Mutating a minibinder against a bacterial DUF4332 protein

The target was a bacterial DUF4332 domain-containing protein, or possibly one domain of it.

Target sequence: MASTVSVKELKGVSDEIAEKLKAKGISNNLDYLEASKTPADRKSLASDLGIELDLVLEIANRADLSRLHGIAGVYSDLLENAGVDTVKELARRNAENLFAKLAEVNTALQLTTRPISQELVSDIIEQAKSLPATLEY

Starting binder sequence: SKEELEEINKEIDRLVAKIGFKFFYGSYFLLKELKEKYGSKISDEEVDEMAMSLYDIFMAKLKAIVKKFKEENEQ

Structure prediction before any mutation:
């Protein structure tokens, strides 16, 4: 089951953006994913929010990753730094290779308060494989 | 000054966390190597548990040592 988080918890969502999203009835990551589903949807949303299309997509990728249970925002930061922006990308990764990459990134950047375990990496990959595709590119 | 001491303490806390991460990952990879090289039957989950247990012990002792330095400086 996909995790639900408020749009204001998503990286890149300023107070101003959050208010505009609230006004459009977009309150959580799942609402945002539906509103930004297609390239045309993202273009329309960028116009409505008065922000760059790239930012709309960055927020959408973060909303996508936030569907994973047990993922705090800092784990999403870690995944982005390891080159994993979406649930679909995560589902295709090899657990051992991703763990080694995340170990390298987290040691350098210290994005989490505790080291990330191999079990957690394996678990989020398995979750990613079970979650439905959302964004269209 | 109090502000200078607070900045030093923050810098030390960052170093402690970084060393802890290096210790955890180094320990994890060593334990995986031991499992594979010596043909151990322990599971990958057990390797994670052992690495995390070592990390917790290491961090507790390291933080206690750091705390003694901080307390001596407050006097």
């Amino acid at each position: 089951m996909a995790s639900t988080v408020s749009v204001k918890e998503l990286k890149g969502v300023s107070d101003e953006i959050a208010e505009k999203l609230k006004a459009k009835g977009i309150s959580n990551n799942l609402d945002y994913l539906e509103a930004s589903k297609t390239p045309a949807d993202r273009k329309s949303l960028a116009s409505d929010l008065g922000i760059e299309l790239d930012l709309v997509l960055e927020i959408a990728n973060r909303a996508d990753l936030s569907r994973l249970h047990g993922i705090a925002g800092v784990y999403s930061d870690l995944l982005e730094n390891a080159g994993v922006d979406t649930v679909k990308e995560l589902a295709r990764r090899n657990a051992e290779n991703l763990f080694a990459k995340l170990a390298e990134v987290n040691t350098a950047l210290q994005l989490t308060t505790r080291p990330i375990s191999q079990e957690l990496v394996s678990d989020i990959i398995e979750q990613a494989k079970s979650l439905p595709a959302t964004l269209e590119y | 000054s109090k502000e200078e001491l607070e900045e030093i303490n923050k810098e030390i806390d960052r170093l402690v966390a970084k060393i802890g991460f290096k210790f955890f990952y180094g320990s994890y990879f060593l334990l995986k190597e031991l499992k594979e090289k010596y043909g151990s039957k322990i599971s990958d989950e057990e390797v994670d548990e052992m690495a995390m247990s070592l990390y917790d012990i290491f961090m507790a002792k390291l933080k206690a040592i750091v705390k003694k330095f901080k307390e001596e400086n407050e006097q």

All structures and binding effects described here were computed, not measured.

The first design changed the starting binder, the initial reference, by Phe21→Asn, Phe29→Tyr and Tyr55→Trp. On the binder's first helix, Phe21 had lain against target Asn106, Thr107, Gln110, Thr113, Arg114 and Pro115, and Phe29 against target Phe99. Tyr55, on the second helix, had touched target Pro115. The combination was predicted to be damaging. No reliable binding pose emerged, so the cause was uncertain, but a small, polar asparagine probably could not cover the surface that the phenyl ring had.

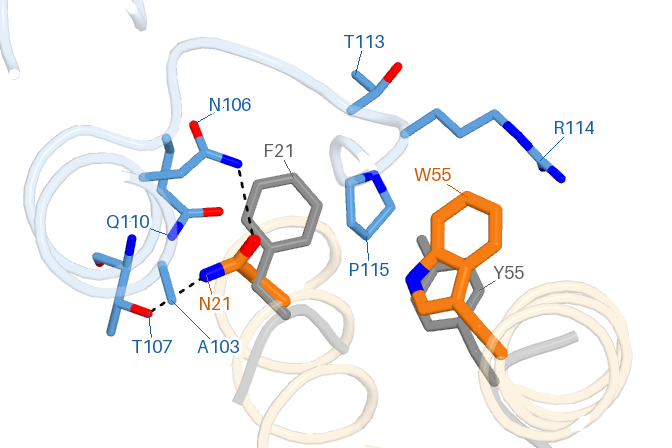
Phe21→Asn and Tyr55→Trp near target Thr107, Arg114 and Pro115, with old side chains gray, new ones orange and target residues blue. Only one of the repeated predictions is pictured each time, with dashes for its possible hydrogen bonds; a bond that most other predictions lack is treated as absent in the text.

The second design paired Phe21→Gln, at that same broad contact, with Asp48→Glu. From the second helix, Asp48 had touched target Ser117, Gln118 and Glu119, hydrogen bonding to the backbone of the latter two. This pair was also predicted to be damaging, and the binder could not be placed with confidence. Glutamate preserved the carboxylate, making the lost ring the likelier cause.

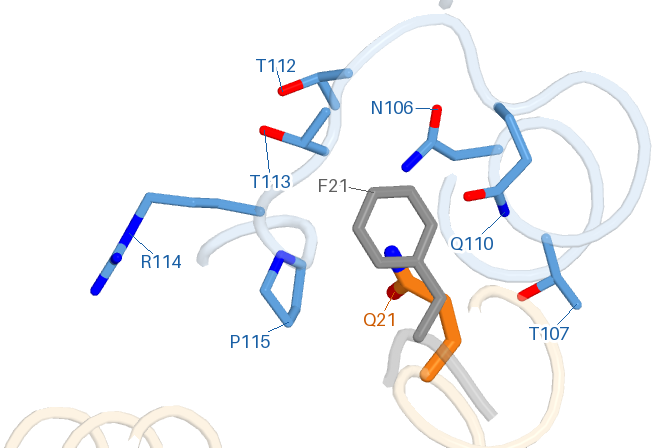
Phe21→Gln among target Asn106, Thr107, Gln110 and Pro115.

In the third design, Phe21→Gln came with Phe24→Tyr and Phe29→Glu, all on the first helix. Phe24 had shared target Pro115 with Phe21, while Phe29 had met target Phe99. The prediction was a damaging effect, with no dependable pose. Replacing two rings with polar groups plausibly removed hydrophobic packing, although no mutation was tested alone.

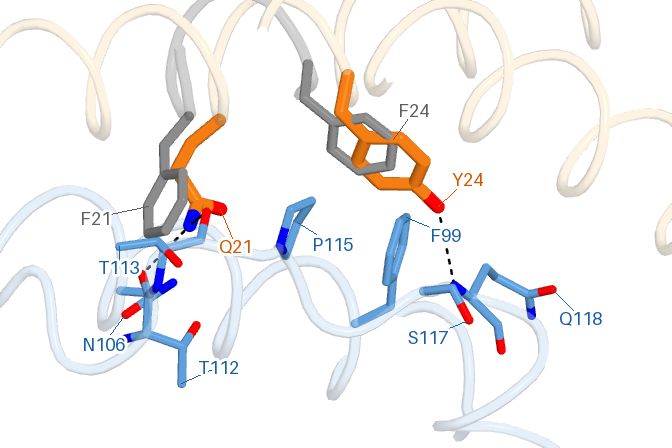
Phe21→Gln and Phe24→Tyr near target Phe99, Asn106 and Pro115.

The fourth design combined Ile8→Arg, Lys18→Tyr and Phe24→Tyr on the first helix. Ile8 had made no lasting target contact, Lys18 had grazed target Thr107 and Gln110, and Phe24 had rested on target Pro115. Together the mutations were predicted to be damaging. The modelled complex was too uncertain to show whether the interface or the binder's own fold had suffered.

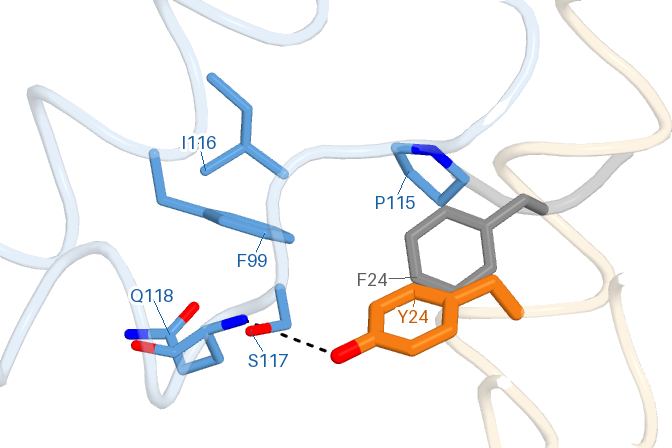
Phe24→Tyr beside target Phe99, Pro115 and Ile116.

Lys18→Arg and Lys22→Arg made up the fifth design. Lys22 had leaned on target Thr107, one helical turn from the glancing contact of Lys18. These mutations were predicted to be tolerated, with no clear gain, and were not kept. Arg18 hydrogen bonded to the backbone of target Thr107 and Ala108, while Arg22 only brushed Thr107. Both positive charges were preserved, and the new bonds may have offset the lost packing.

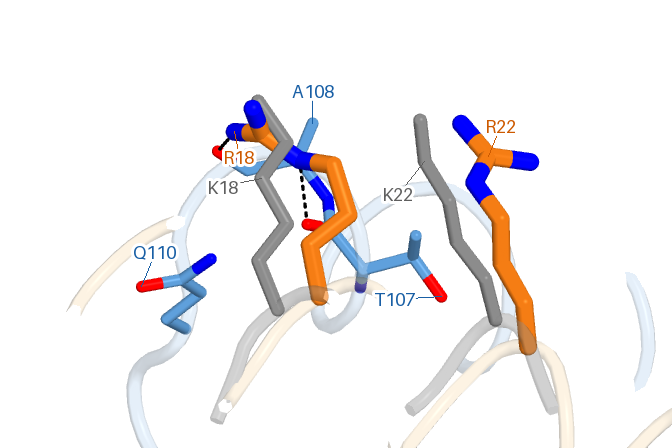
Lys18→Arg and Lys22→Arg beside target Thr107, Ala108 and Gln110.

The sixth design carried Tyr25→Phe and Tyr55→Glu. Both tyrosines had touched target Pro115, and Tyr25, on the first helix, had also contacted target Phe99 and Ala103 and hydrogen bonded to the backbone of target Ile116. The changes were predicted to be damaging and left the pose unresolved. Phenylalanine lacks tyrosine's hydrogen-bonding hydroxyl, and glutamate offers no flat face to a proline, so either loss could have mattered.

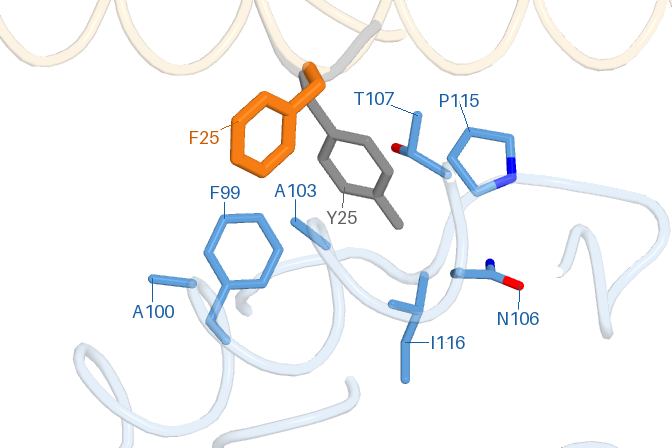
Tyr25→Phe overlaid on the reference pose, near target Phe99, Ala103, Pro115 and Ile116.

In the seventh design, Phe24→Leu and Phe29→Leu replaced the rings facing target Pro115 and Phe99, respectively. A damaging effect was predicted, and no trustworthy pose was found. Since leucine is also hydrophobic, the result suggested that at least one site needed the shape or reach of a ring.

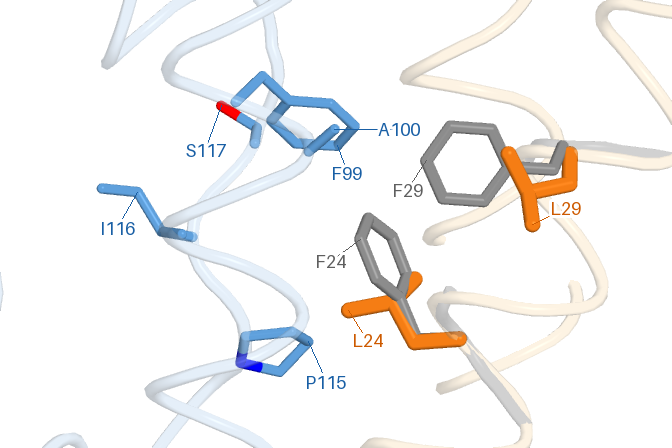
Phe24→Leu and Phe29→Leu overlaid on the reference pose, near target Phe99, Ala100 and Pro115.

The eighth design made Glu45→His and Tyr55→Asp on the second helix. Glu45 had sat against the similarly charged target Glu119, and Tyr55 against target Pro115. The pair was predicted to be damaging, with the binder's placement uncertain. Any relief of charge repulsion was perhaps outweighed by exchanging the ring at position 55 for a short acid.

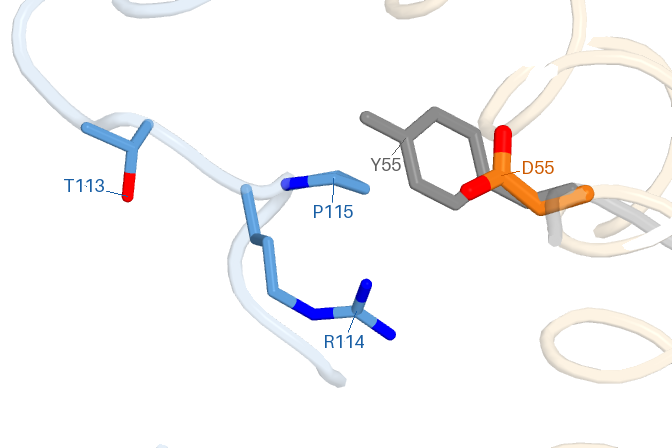
Tyr55→Asp overlaid on the reference pose, near target Thr113, Arg114 and Pro115.

The ninth design introduced Met52→Gln and Tyr55→Trp, where the old side chains had touched target Arg114 and Pro115, respectively. It was predicted to be damaging and gave no reliable complex. Glutamine may have been too polar to replace methionine against this target loop, but its effect could not be separated from that of the tryptophan.

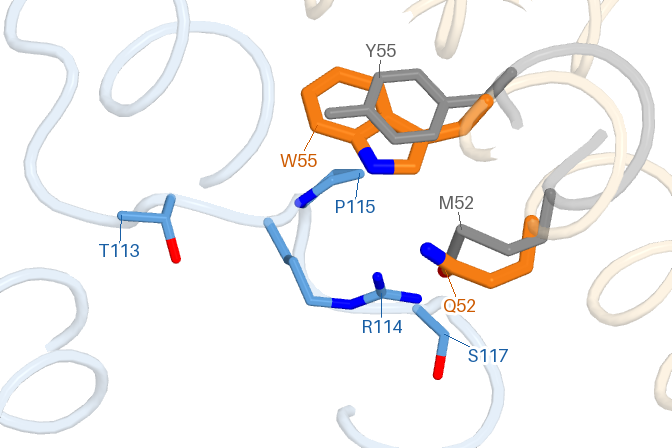
Met52→Gln and Tyr55→Trp near target Arg114, Pro115 and Ser117.

The tenth design joined Lys18→Tyr with Phe24→His. The lysine had scarcely reached target Thr107 and Gln110, while the phenylalanine had lain on target Pro115. This pair was predicted to be strongly advantageous, and the design became the reference. Tyr18 settled against target Thr107, and His24 kept the proline contact. Binder Tyr25 gained target Ala100 but lost Pro115 and its bond to Ile116, and binder Phe21 lost target Thr113, so the contacts did not readily explain so large a gain. Tyr18 had also appeared in the fourth design, so the different outcome lay in having histidine instead of tyrosine at position 24, in keeping Ile8, or in both.

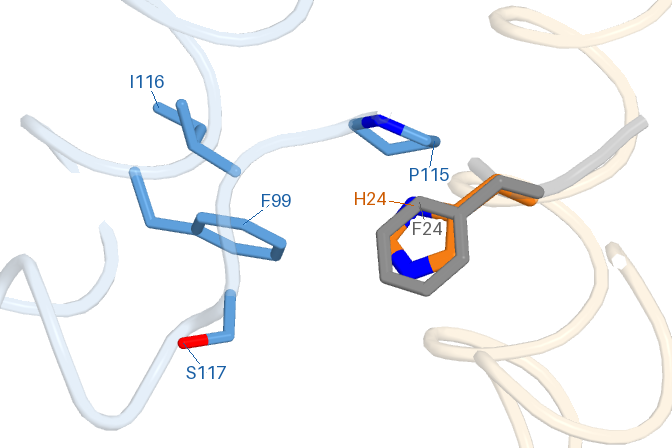
Phe24→His beside target Phe99, Pro115 and Ile116.

The eleventh design added Glu45→Lys, Met52→Phe and Tyr55→Trp. In the new reference, Glu45 lay near target Glu119, Met52 touched target Arg114 and Pro115, and Tyr55 touched that same proline. The set was predicted to be advantageous and was carried forward. Lys45 met target Glu119 with an opposite charge, both new rings lay against target Arg114 and Pro115, and Phe52 also reached target Ser117. Binder Tyr25 left target Ala100 to rest on Pro115 and Ile116, recovering its backbone bond. Better charge matching and fuller coverage of the loop could both have helped. Trp55 had appeared in two damaging combinations, a reminder that a group's outcome need not apply to each member.

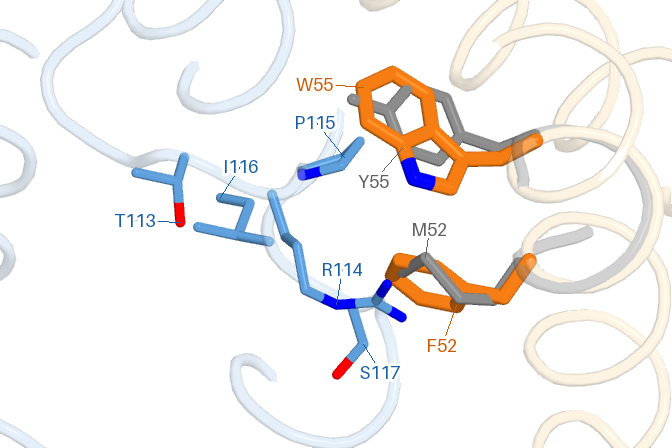
Met52→Phe and Tyr55→Trp along target Arg114, Pro115 and Ser117.

Arg14→Thr and Tyr28→Ser formed the twelfth design. On the first helix, Arg14 had made a backbone hydrogen bond with target Gln110, and Tyr28 had contacted target Phe99 and Gln118. The predicted effect was severely damaging, with no credible pose. A backbone bond need not depend on the side chain, so suspicion fell mainly on serine being too small to replace Tyr28.

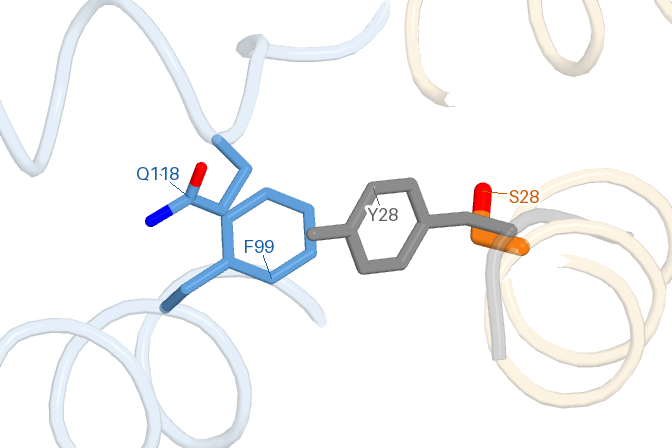
Tyr28→Ser overlaid on the reference pose, near target Phe99 and Gln118.

The thirteenth design lengthened two side chains through Ala17→Leu and Asp48→Glu. Ala17, on the first helix, had just skimmed target Gln110. Asp48 had touched target Ser117 and Gln118 and bonded to the backbone of Gln118 and Glu119. Predicted to be advantageous, this design became the reference. Leu17 rested on target Gln110 and Thr113, and Glu48 kept the backbone bonds while adding a hydrogen bond to target Ser117. Extra reach at either site may have explained the gain, even though binder Lys45 and Phe52 lost their packing with target Glu119 and Ser117, respectively.

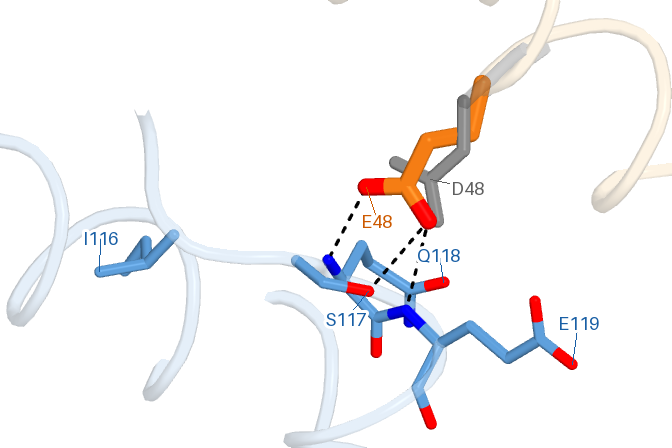
Asp48→Glu beside target Ser117, Gln118 and Glu119.

The fourteenth design made Phe21→Arg and Tyr25→His. Phe21 had spanned the target surface from Asn106 to Pro115, and Tyr25 had touched target Phe99, Ala103, Pro115 and Ile116, bonding to the Ile116 backbone. The mutations were predicted to be highly damaging, and no dependable pose remained. Burying arginine's charge was probably costly, and histidine may have been too short to preserve the bond.

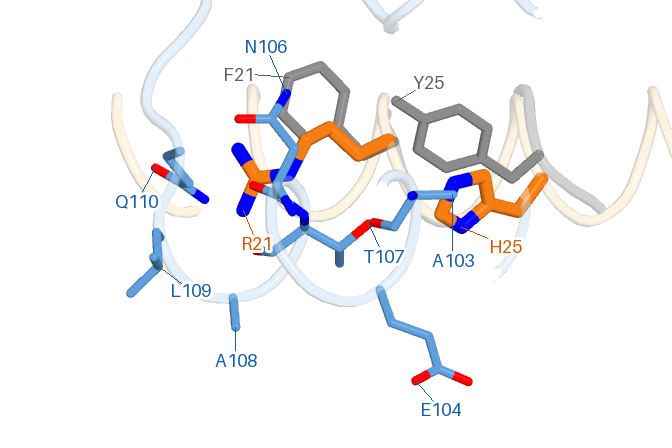
Phe21→Arg and Tyr25→His overlaid on the reference pose, near target Ala103, Asn106, Thr107 and Gln110.

In the fifteenth design, Phe21→His altered the same broad contact, while Asp56→Glu altered a salt bridge from the second helix to target Arg114. A strongly damaging effect was predicted. Glu56 kept the bridge. His21 still touched target Thr107 and Pro115 and bonded to the Thr112 backbone, but lost Asn106, Gln110, Thr113 and Arg114. Binder Tyr25 and Phe29 also lost some packing. The new hydrogen bond apparently could not repay the lost surface contact.

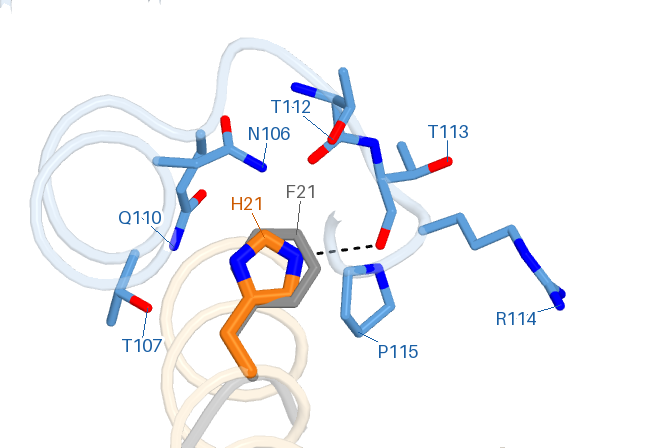
Phe21→His among target Thr107, Thr112 and Pro115.

The sixteenth design tested Arg14→Gln and Phe29→Tyr. Arg14 had made its backbone bond with target Gln110, and Phe29 had touched target Phe99 and Ala100. The pair was predicted to be tolerated, and the reference stayed unchanged. Gln14 kept the bond, Tyr29 retained target Phe99 but not Ala100, and binder Phe52 regained target Ser117. Preserving both the backbone bond and the ring probably accounted for the neutral result.

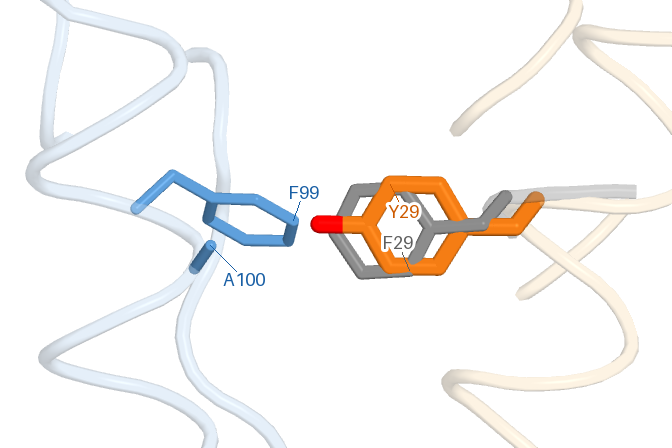
Phe29→Tyr beside target Phe99 and Ala100.

The seventeenth design combined Leu17→Phe, Phe21→Tyr and Glu48→Ser. Leu17 had shared target Gln110 and Thr113 with Phe21, and Glu48 had bonded to target Ser117 and the adjoining backbone. The set was predicted to be severely damaging. Phe17 only grazed the leucine's former partners. Tyr21 hydrogen bonded to target Thr112 but lost Asn106 and Thr113, and Ser48 held only a hydrogen bond to target Glu119. Poorer fit of the bulkier side chains and serine's short reach could each have contributed.

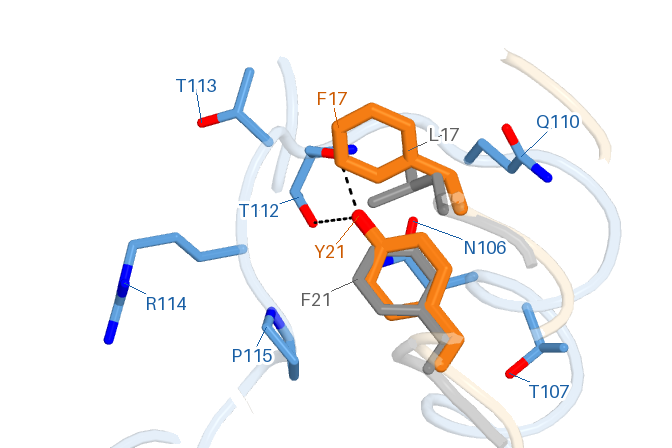
Leu17→Phe and Phe21→Tyr near target Gln110, Thr112 and Thr113.

The best design overall was the thirteenth, carrying Ala17→Leu, Lys18→Tyr, Phe24→His, Glu45→Lys, Asp48→Glu, Met52→Phe and Tyr55→Trp. Its interface was modelled with confidence, and its mutations together were predicted to be strongly advantageous over the start.

Final binder sequence: SKEELEEINKEIDRLVLYIGFKFHYGSYFLLKELKEKYGSKISDKEVEEMAFSLWDIFMAKLKAIVKKFKEENEQ

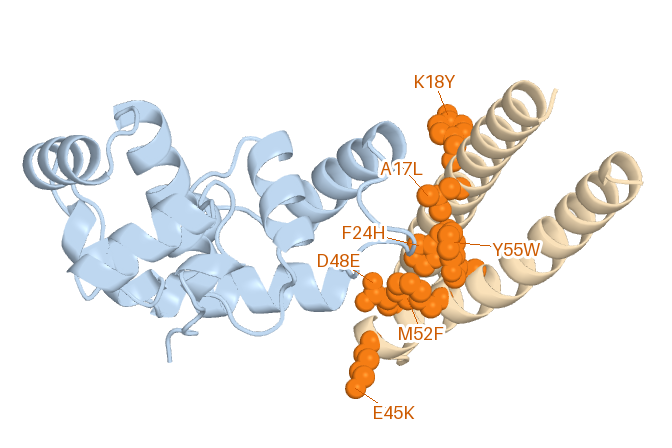
The whole final complex, with the target pale blue, the binder pale orange and side chains that differ from the start as orange spheres.

The predictions favored a binder that laid aromatic rings along the target helix from Phe99 to Thr107 and around the loop bearing Pro115. On the binder's first helix, this meant phenylalanine at 21, tyrosine at 25 reaching the target Ile116 backbone, and rings at 28 and 29 against target Phe99. Leucine at 17, tyrosine at 18 and histidine at 24 completed that face. On the second helix, they favored large aromatics at 52 and 55, glutamate at 48 bonding to target Ser117 and the following backbone, and lysine at 45. The best model also held salt bridges from binder Asp56 to target Arg114 and from binder Lys32 to target Glu96, though neither charge was ever removed to test it.

The predictions argued most consistently against replacing binder Phe21, even with residues that gained hydrogen bonds. They also disfavored designs with tyrosine or leucine at 24, phenylalanine or histidine at 25, serine at 28 or 48, a nonaromatic residue at 29, glutamine at 52, or an acid at 55. Because every design changed several residues, each of these preferences remained an inference from combinations.